Target: YdhG-like domain-containing protein, from Bacillota: MEKRKWESVQEYLDAADEKEKPYLEKMRALIREELPDAEECISYNMPAYRRKKVLVYFAAGKNHLGFYPTPGPIEHYAEDLKEYHTSKGSVQFPYAKPLPEELIRKMIRYRAEEEK

Starting binder: MTKKEKEIILLKKEFEEFLERNKDKLSKEELKQAKEYFKKGLKEGNGDFEEHFYIGKSYWENNDGEYSMSPVEIIKEAVEELSKALDELKAQ

Here is the predicted structure of the unmutated complex.
């Protein structure tokens, strides 16, 4: 992904290369399905989705799709995330593997309930 | 010591380590601003500021700082998102 300031998620995705784009498009679709009422925006120079506050973010890294659901979902699903590299608020999904779609949906739903 | 107090102590430690790791990328004024923003975030925000800080830090670390935001901008963004939430609450 190019290093610049993004103004929209569509602009971000349009700039993605062939390796990144399928993962970015799938993640965008998963989030929009689970959070149809969330505003799509840019935060931390990443695609982001907010209601009263930002709930989730994602971004392409060199060799991974980064998913940033904040610390709660990462802690709650730690056992399911053991095969992935995680930090306190993030998980890396390597491009070498398909996205774990149902796990991602669970984390999104968990984060949305946490906000309430 | 409560769980929440332990989390705040850890957050302060991680903030200090984040600044130290990146001090060569910060001017003296930027370092002062980052500390002021962090103090403001701790005072006004509870869990919301913490969440925003960890997002920015994680993004920086996952990409070895290869993106357009500086360490100061990461901390400022966390405070700005908190300020937006507080303003919306006051407007109700």
């Amino acid at each position: 992904m190019e290093k610049r300031k993004w103004e929209s998620v569509q602009e971000y995705l349009d700039a993605a290369d062939e390796k990144e784009k399928p993962y970015l498009e799938k993640m965008r679709a998963l989030i929009r399905e689970e959070l149809p009422d969330a505003e799509e925006c840019i935060s931390y120079n990443m695609p982001a989705y907010r209601r009263k506050k930002v709930l989730v973010y994602f971004a392409a890294g060199k060799n991974h799709l980064g998913f940033y659901p904040t610390p709660g979902p990462i802690e709650h699903y730690a056992e399911d995330l053991k095969e992935y590299h995680t930090s306190k608020g993030s998980v890396q999904f390597p491009y070498a593997k398909p996205l774990p779609e149902e796990l991602i949906r669970k984390m999104i739903r968990y984060r949305a309930e946490e906000e309430k | 010591m409560t769980k929440k107090e332990k989390e705040i102590i850890l957050l302060k430690k991680e903030f200090e380590e984040f600044l130290e790791r990146n001090k060569d990328k910060l001017s003296k004024e930027e370092l002062k601003q980052a500390k002021e923003y962090f103090k403001k975030g701790l005072k006004e925000g509870n869990g919301d500021f913490e969440e925003h800080f960890y997002i920015g830090k994680s993004y920086w670390e996952n990409n070895d700082g290869e993106y357009s935001m500086s360490p100061v901008e990461i901390i400022k963004e966390a405070v700005e998102e908190l300020s937006k939430a507080l303003d919306e609450l006051k407007a109700q």

Every structure here is modelled, and whether a mutation strengthens, weakens or maintains binding is likewise a computed judgement, not a measurement.

## Variant 1: Glu51Gly

Glu51 sits in the binder's third helix. What happens if glycine takes its place, removing both the charge and the side chain?

Prediction: the variant ranks worse than the starting design, which stays the running best. Glu51 forms salt bridges with the target's Lys53 and Arg111 and rests against its Thr70. With Gly51 the model no longer places the binder reliably, so no new contacts can be read. A likely reason is that glycine has no charge to offer two basic residues.

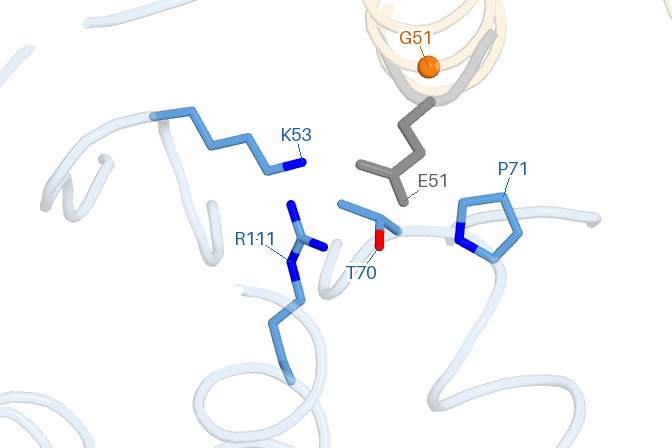
Close-up of Glu51Gly beside the target's Lys53, Thr70, Pro71 and Arg111, with the old side chain in gray, the new one in orange and the target's residues in blue. Each close-up shows one of several predicted models, with close polar atoms joined by dashes; some don't hold up in repeat predictions, and the text doesn't count them.

## Variant 2: His52Phe, Ser68His and Lys84Met

Three mutations arrive together: His52Phe in helix 3, Ser68His in the loop after it, and Lys84Met in helix 4. Does the set help?

Prediction: yes, it ranks better, and all three mutations enter the running best. His52 hydrogen-bonds to the target's Tyr57; Phe52 gives that up, lies against Lys53 and keeps its backbone hydrogen bond to Tyr44. His68 keeps serine's hydrogen bond to Asn45 and adds contact with it. Lys84 only grazes Arg50, and Met84 makes no steady contact. The backbone of Ile74 also gains a hydrogen bond to Tyr44. The gain belongs to the set; no single mutation can claim it.

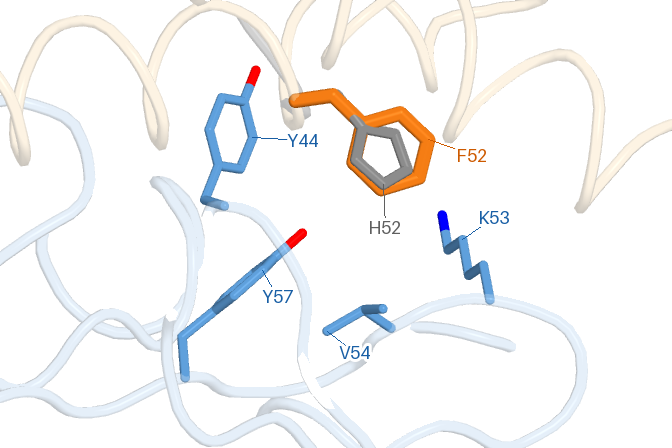
Close-up of His52Phe beside the target's Tyr44, Lys53, Val54 and Tyr57.

## Variant 3: Tyr54Phe, Ile55Gly and Tyr67Arg

Now Tyr54Phe and Ile55Gly change neighbors in helix 3, while Tyr67Arg puts a positive charge in the loop. Can the interface absorb all this?

Prediction: the variant ranks far worse, and the running best is unchanged. Ile55 touches the target's Tyr44, Tyr57, Tyr68, Thr70 and Gly89; Tyr54 covers Pro71 and Lys88; Tyr67 has only slight contact with Lys3. None of the replacements has a reliable modelled position. Losing isoleucine's greasy side chain among those tyrosines may matter, but the three effects cannot be separated.

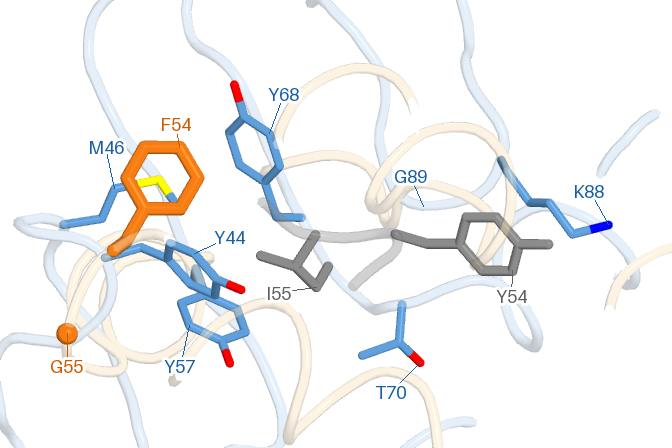
Ile55Gly and Tyr54Phe, laid onto the earlier design's pose, beside the target's Tyr44, Tyr57, Tyr68, Thr70, Lys88 and Gly89.

## Variant 4: Gly56Phe

Gly56, also in helix 3, has no side chain. Would a large aromatic one find something to hold?

Prediction: the mutation is harmful, ranking far worse, and Gly56 stays. Glycine makes only slight contact with the target's Tyr44, and with Phe56 the model loses a dependable pose altogether. The probable problem is size: a bulky ring where the running best has almost nothing.

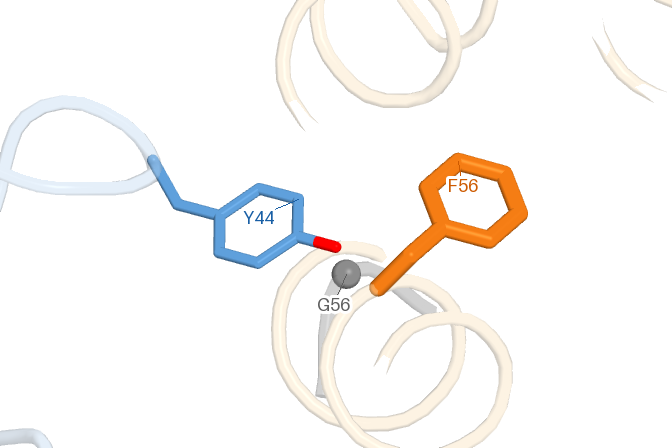
Close-up of Gly56Phe beside the target's Tyr44.

## Variant 5: Glu51Asp, His68Phe and Met84Lys

Glu51Asp shortens an acid in helix 3, His68Phe makes a loop residue greasier, and Met84Lys restores the starting lysine in helix 4. Better or worse?

Prediction: the modelled interaction gets stronger, and the three mutations are carried forward. Asp51 keeps the salt bridge with the target's Arg111, gives up the one with Lys53, and touches Thr70 and Pro71. Phe68 trades the hydrogen bond to Asn45 for contact with Arg4. Lys84 lies near Arg50, a charge of the same sign, while Glu81 gains a salt bridge with that arginine. One plausible benefit is that Asp51 no longer sits near the target's Glu114, as Glu51 does, but the credit is shared.

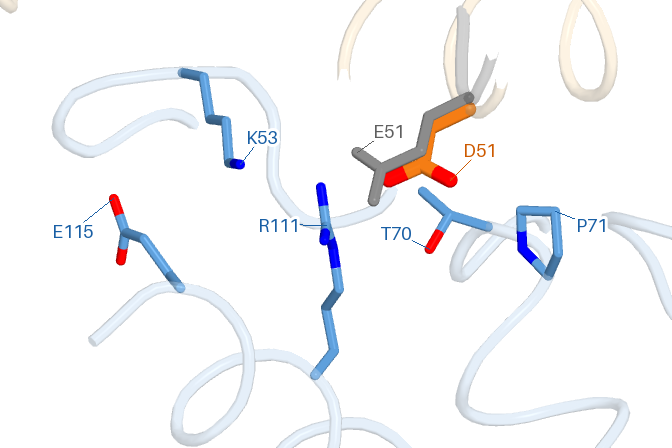
Close-up of Glu51Asp beside the target's Lys53, Thr70, Pro71 and Arg111.

## Variant 6: Ile55Val

Here is a small, single change in helix 3: valine for isoleucine, one carbon fewer. Does it register?

Prediction: it is helpful, and Val55 joins the running best. Valine still touches the target's Tyr44, Tyr57, Tyr68 and Thr70, losing only Gly89, while the binder's Gln92 now reaches Lys52. Perhaps the slightly smaller greasy side chain fits better; the contacts alone do not explain the gain.

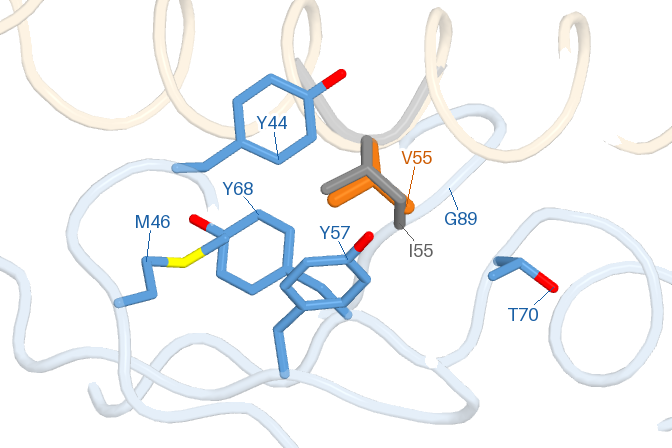
Close-up of Ile55Val beside the target's Tyr44, Tyr57, Tyr68, Thr70 and Gly89.

## Variant 7: Phe52Tyr, Phe53Tyr and Glu66Asp

Two helix 3 phenylalanines each receive a hydroxyl, and Glu66Asp shortens an acid in the loop. Are such modest mutations harmless?

Prediction: together they rank far worse, so none is kept. Tyr52 retains the backbone hydrogen bond to the target's Tyr44 but loses Phe52's contact with Lys53. Residue 53 stays at the edge of Tyr44 either way. Asp66 has less contact with Lys3 than Glu66, and Phe68 lets go of Lys5. Added polarity at 52 or 53 may be costly, though the set does not show which mutation does the damage.

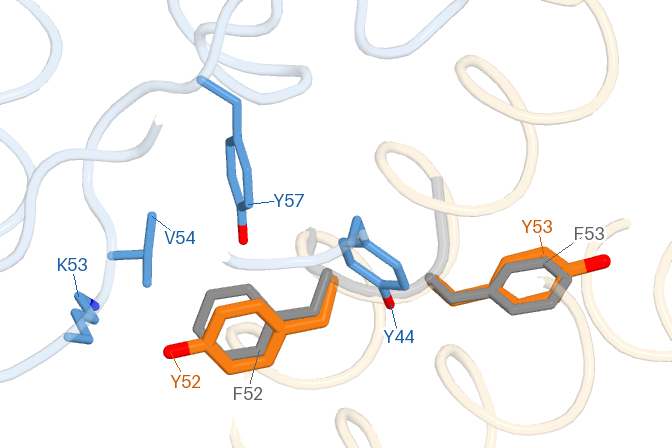
Close-up of Phe52Tyr and Phe53Tyr beside the target's Tyr44, Lys53, Val54 and Tyr57.

## Variant 8: Glu66Ala

What if loop residue Glu66 loses its charge entirely and becomes alanine?

Prediction: the variant ranks better and becomes the running best. Glu66 lies against the target's Lys3, whereas Ala66 makes no steady contact. Its neighbors Tyr67 and Phe68 take over at Lys3, with Phe68 leaving Lys5. The inference is that contact from these two aromatic residues more than replaces what the acid offers.

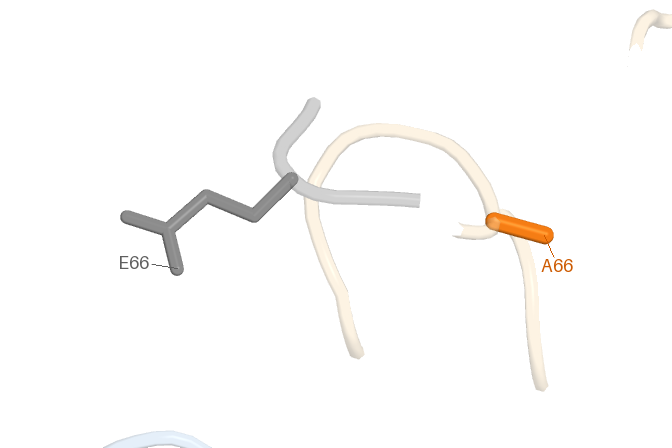
Glu66Ala, with the old binder laid onto the new pose; no target residue is close enough to be drawn.

## Variant 9: Asp48Glu, Asp51Glu and Phe52Gln

All three mutations fall in helix 3: two acids grow longer, and Phe52 becomes polar glutamine. Does more reach bring more binding?

Prediction: no, the modelled interaction gets far weaker, and the running best holds. Glu48 still touches the target's Lys53 but loses its salt bridge. Glu51 bridges both Lys53 and Arg111, yet returns close to Glu114. Gln52 keeps the backbone bond to Tyr44 and adds a hydrogen bond to Tyr57. Phe68 shifts from Lys3 to Lys5. Repulsion between Glu51 and Glu114 may contribute, but the blame cannot be divided here.

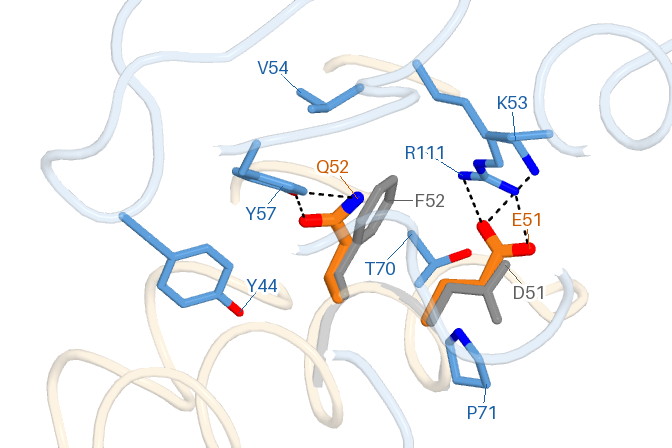
Close-up of Asp51Glu and Phe52Gln beside the target's Tyr44, Lys53, Tyr57, Thr70, Pro71 and Arg111.

## Variant 10: Glu77Gln

In helix 4, Glu77 becomes glutamine, similar in size but neutral. Does the charge matter?

Prediction: apparently not; the mutation is harmless, ranking about level, and the running best keeps Glu77. Glu77's side chain hydrogen-bonds to the backbone of the target's Tyr44, while Gln77 bonds to Ser43 instead. Both lie against Tyr44. Hydrogen bonding seems to suffice here without a charge.

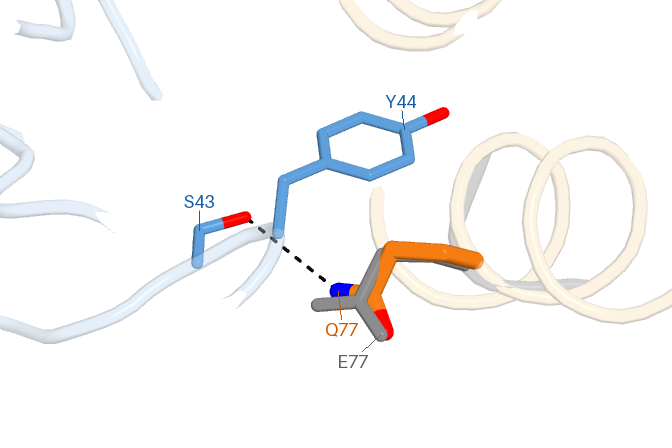
Close-up of Glu77Gln beside the target's Ser43 and Tyr44.

## Variant 11: Leu10Asp, Tyr54Glu and Ile74Phe

Leu10Asp alters helix 1, Tyr54Glu helix 3 and Ile74Phe helix 4. Do two new acids help against a basic target surface?

Prediction: the variant ranks far worse and is dropped. Glu54 stays against the target's Pro71 and gains a salt bridge with Lys88, as does the binder's Glu14. Phe74 preserves Ile74's contacts with Tyr44, and Asp10 loses Leu10's faint touch on Lys88. Elsewhere, Asn62 loses contact with Gln92, and Glu88 with Lys52. New salt bridges evidently do not rescue the set, and the contacts do not say which mutation hurts most.

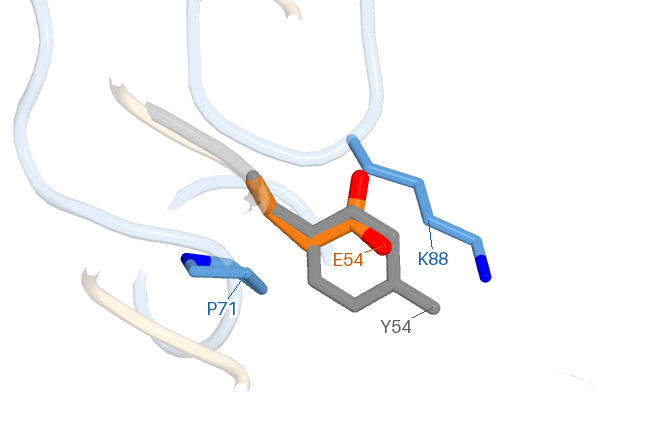
Close-up of Tyr54Glu beside the target's Pro71 and Lys88.

## Variant 12: Tyr59Phe, Ala78Ile and Glu88Lys

Tyr59Phe removes a hydroxyl in helix 3; in helix 4, Ala78Ile adds bulk and Glu88Lys reverses a charge. What is the net effect?

Prediction: harmful, and by a large margin, so the running best stands. Phe59 keeps Tyr59's contacts with the target's Met46 and Tyr68. Ile78 touches Tyr44, but the backbone hydrogen bonds to Tyr44 from residues 78 and 74 both disappear. Lys88 leaves Lys52 and sits near Arg50, where like charges should repel. That is one possible cost among three mutations.

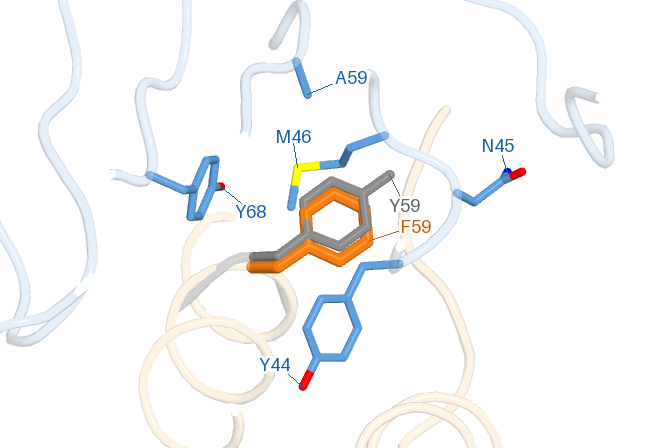
Close-up of Tyr59Phe beside the target's Tyr44, Met46 and Tyr68.

## Variant 13: Asp48Tyr, Ile74Tyr and Lys84Thr

Asp48Tyr in helix 3 and Ile74Tyr in helix 4 bring in aromatic rings, while Lys84Thr removes a charge. Do the rings pay their way?

Prediction: the variant ranks far worse, and nothing is carried forward. Tyr48 still covers the target's Lys53 but cannot form Asp48's salt bridge. Tyr74 keeps Ile74's contacts with Tyr44. Thr84 barely meets Arg50, although a like-charge neighbor is gone. Phe68 loses both Lys3 and Arg4. The lost acid at 48 may matter, but the set leaves this open.

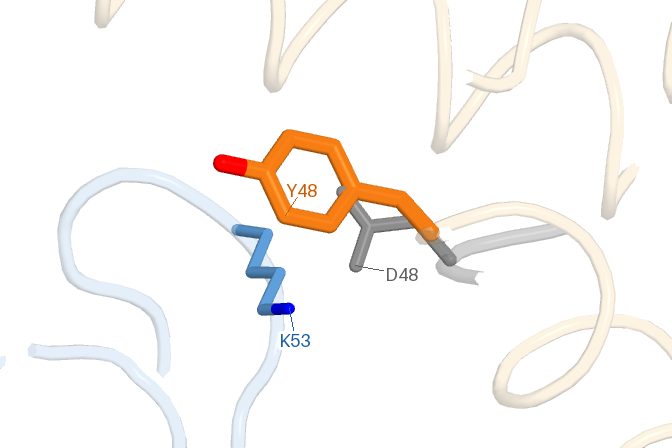
Close-up of Asp48Tyr beside the target's Lys53.

## Variant 14: Ser58Glu, Glu81Ile and Gln92Met

Ser58Glu enlarges a helix 3 residue, Glu81Ile makes helix 4 greasier, and Gln92Met changes the chain's last residue. Does extra reach count in their favor?

Prediction: the modelled interaction gets far weaker, and the running best remains. Glu58 gains hydrogen bonds around the target's Lys88, Gly89 and Ser90 but leaves Tyr68. Ile81 touches Tyr44 and forfeits Glu81's salt bridge with Arg50. Met92 settles on Lys52. Losing the acid opposite Arg50 is a plausible cost, though not an isolated one.

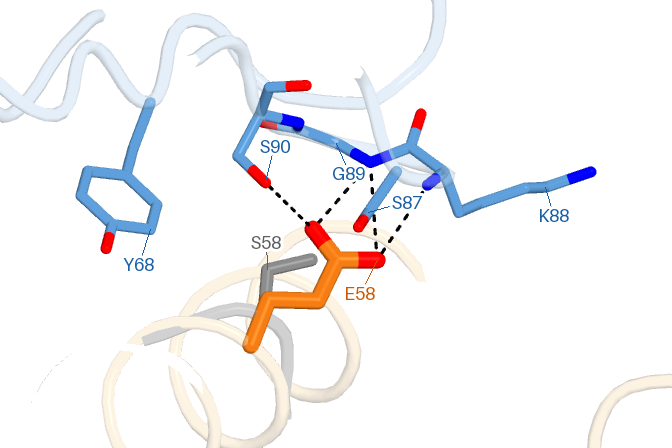
Close-up of Ser58Glu beside the target's Tyr68, Ser87, Lys88, Gly89 and Ser90.

## Variant 15: Phe52Gln

Phe52Gln returns, this time alone. Is glutamine tolerable in helix 3 without its earlier companions?

Prediction: no, the mutation by itself ranks far worse, and Phe52 stays. Gln52 keeps the backbone hydrogen bond to the target's Tyr44 and gains one to Tyr57, while the binder's Glu88 leaves Lys52. An added hydrogen bond does not compensate; the inference is that this position favors a nonpolar aromatic side chain.

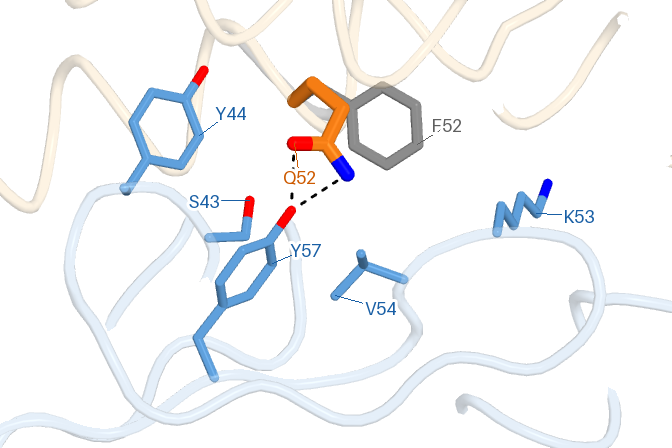
Close-up of Phe52Gln beside the target's Tyr44, Lys53, Val54 and Tyr57.

## Variant 16: Asp51Glu

Asp51Glu is also tested alone. Is the longer acid at least as good in helix 3?

Prediction: it ranks worse, so Asp51 is retained. Glu51 keeps the contacts with the target's Thr70, Pro71 and Arg111 and adds a salt bridge with Lys53. It also comes near Glu114, and repulsion between the two acids is a reasonable explanation.

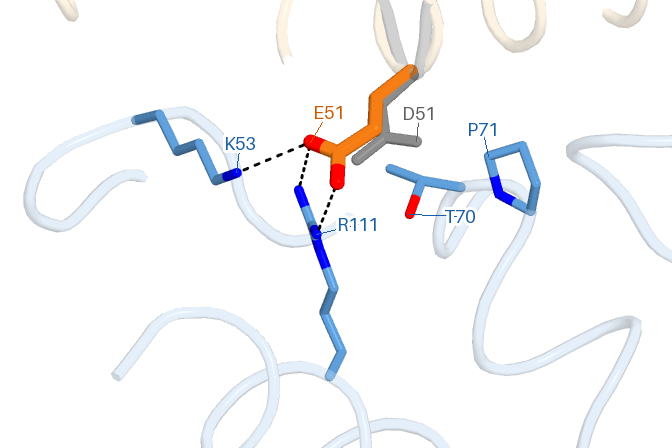
Close-up of Asp51Glu beside the target's Lys53, Thr70, Pro71 and Arg111.

## Variant 17: Asp48Ser, Phe53Trp and Gln92Ser

Asp48Ser and Phe53Trp change helix 3, and Gln92Ser trims the chain's end. Can a small polar residue stand in for Asp48?

Prediction: the set ranks worse, leaving the running best intact. Ser48 replaces the salt bridge to the target's Lys53 with a hydrogen bond. Trp53 and Ser92 touch the target as slightly as their predecessors. Tyr59 gains a hydrogen bond to the backbone of Tyr44, and the binder's Asp64 gains one to the target's His64, yet neither rescues the set. Losing the charge at 48 may contribute.

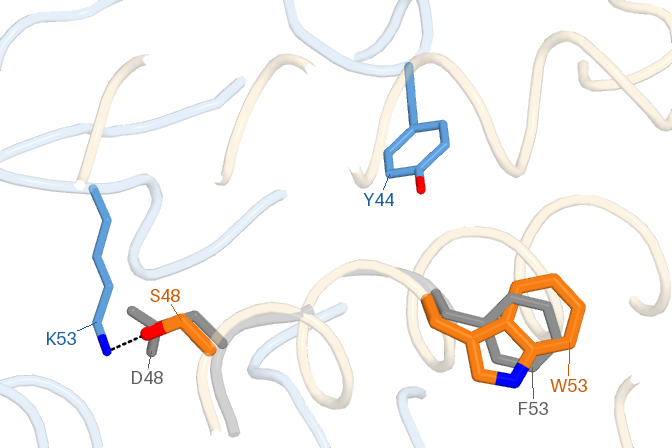
Close-up of Asp48Ser and Phe53Trp beside the target's Tyr44 and Lys53.

## Where the running best ends

The overall best is the variant 8 design, predicted to be far better than the start. It carries Glu51Asp, His52Phe, Ile55Val, Glu66Ala and Ser68Phe.

Final binder: MTKKEKEIILLKKEFEEFLERNKDKLSKEELKQAKEYFKKGLKEGNGDFEDFFYVGKSYWENNDGAYFMSPVEIIKEAVEELSKALDELKAQ

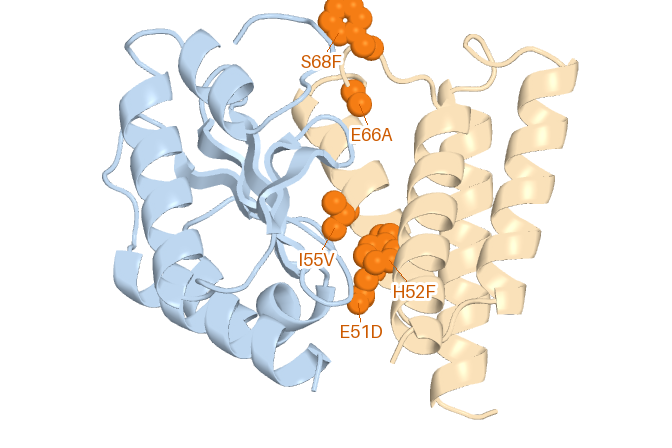
The whole final complex, with the target in pale blue, the binder in pale orange and the side chains that differ from the start as orange spheres.

## What does this target want from a binder?

The predictions favor a third helix that sets greasy side chains among the target's tyrosines and acids beside its basic residues. Position 52 wants phenylalanine: glutamine fails alone, and tyrosine fails within a set. Position 55 wants valine, which outranks isoleucine. Position 51 wants a short acid, able to pair with Arg111 while staying clear of Glu114; position 56 should remain glycine.

Support is more tentative elsewhere. Aspartate at 48, facing Lys53, and tyrosine at 54, against Pro71 and Lys88, look worth keeping, but their replacements were tested only in sets. The same holds for Glu81 opposite Arg50 and Glu88 by Lys52. In the loop, alanine at 66 is favored over glutamate, and phenylalanine at 68 arrives in a successful set. At 77, glutamate and glutamine serve equally well against Tyr44.

What should be avoided? Bulk at 56, polar replacements at 52, and an acid reaching toward Glu114. Above all, avoid judging a mutation by counting its new bonds: Phe52Gln and Asp51Glu each gain one and still rank lower.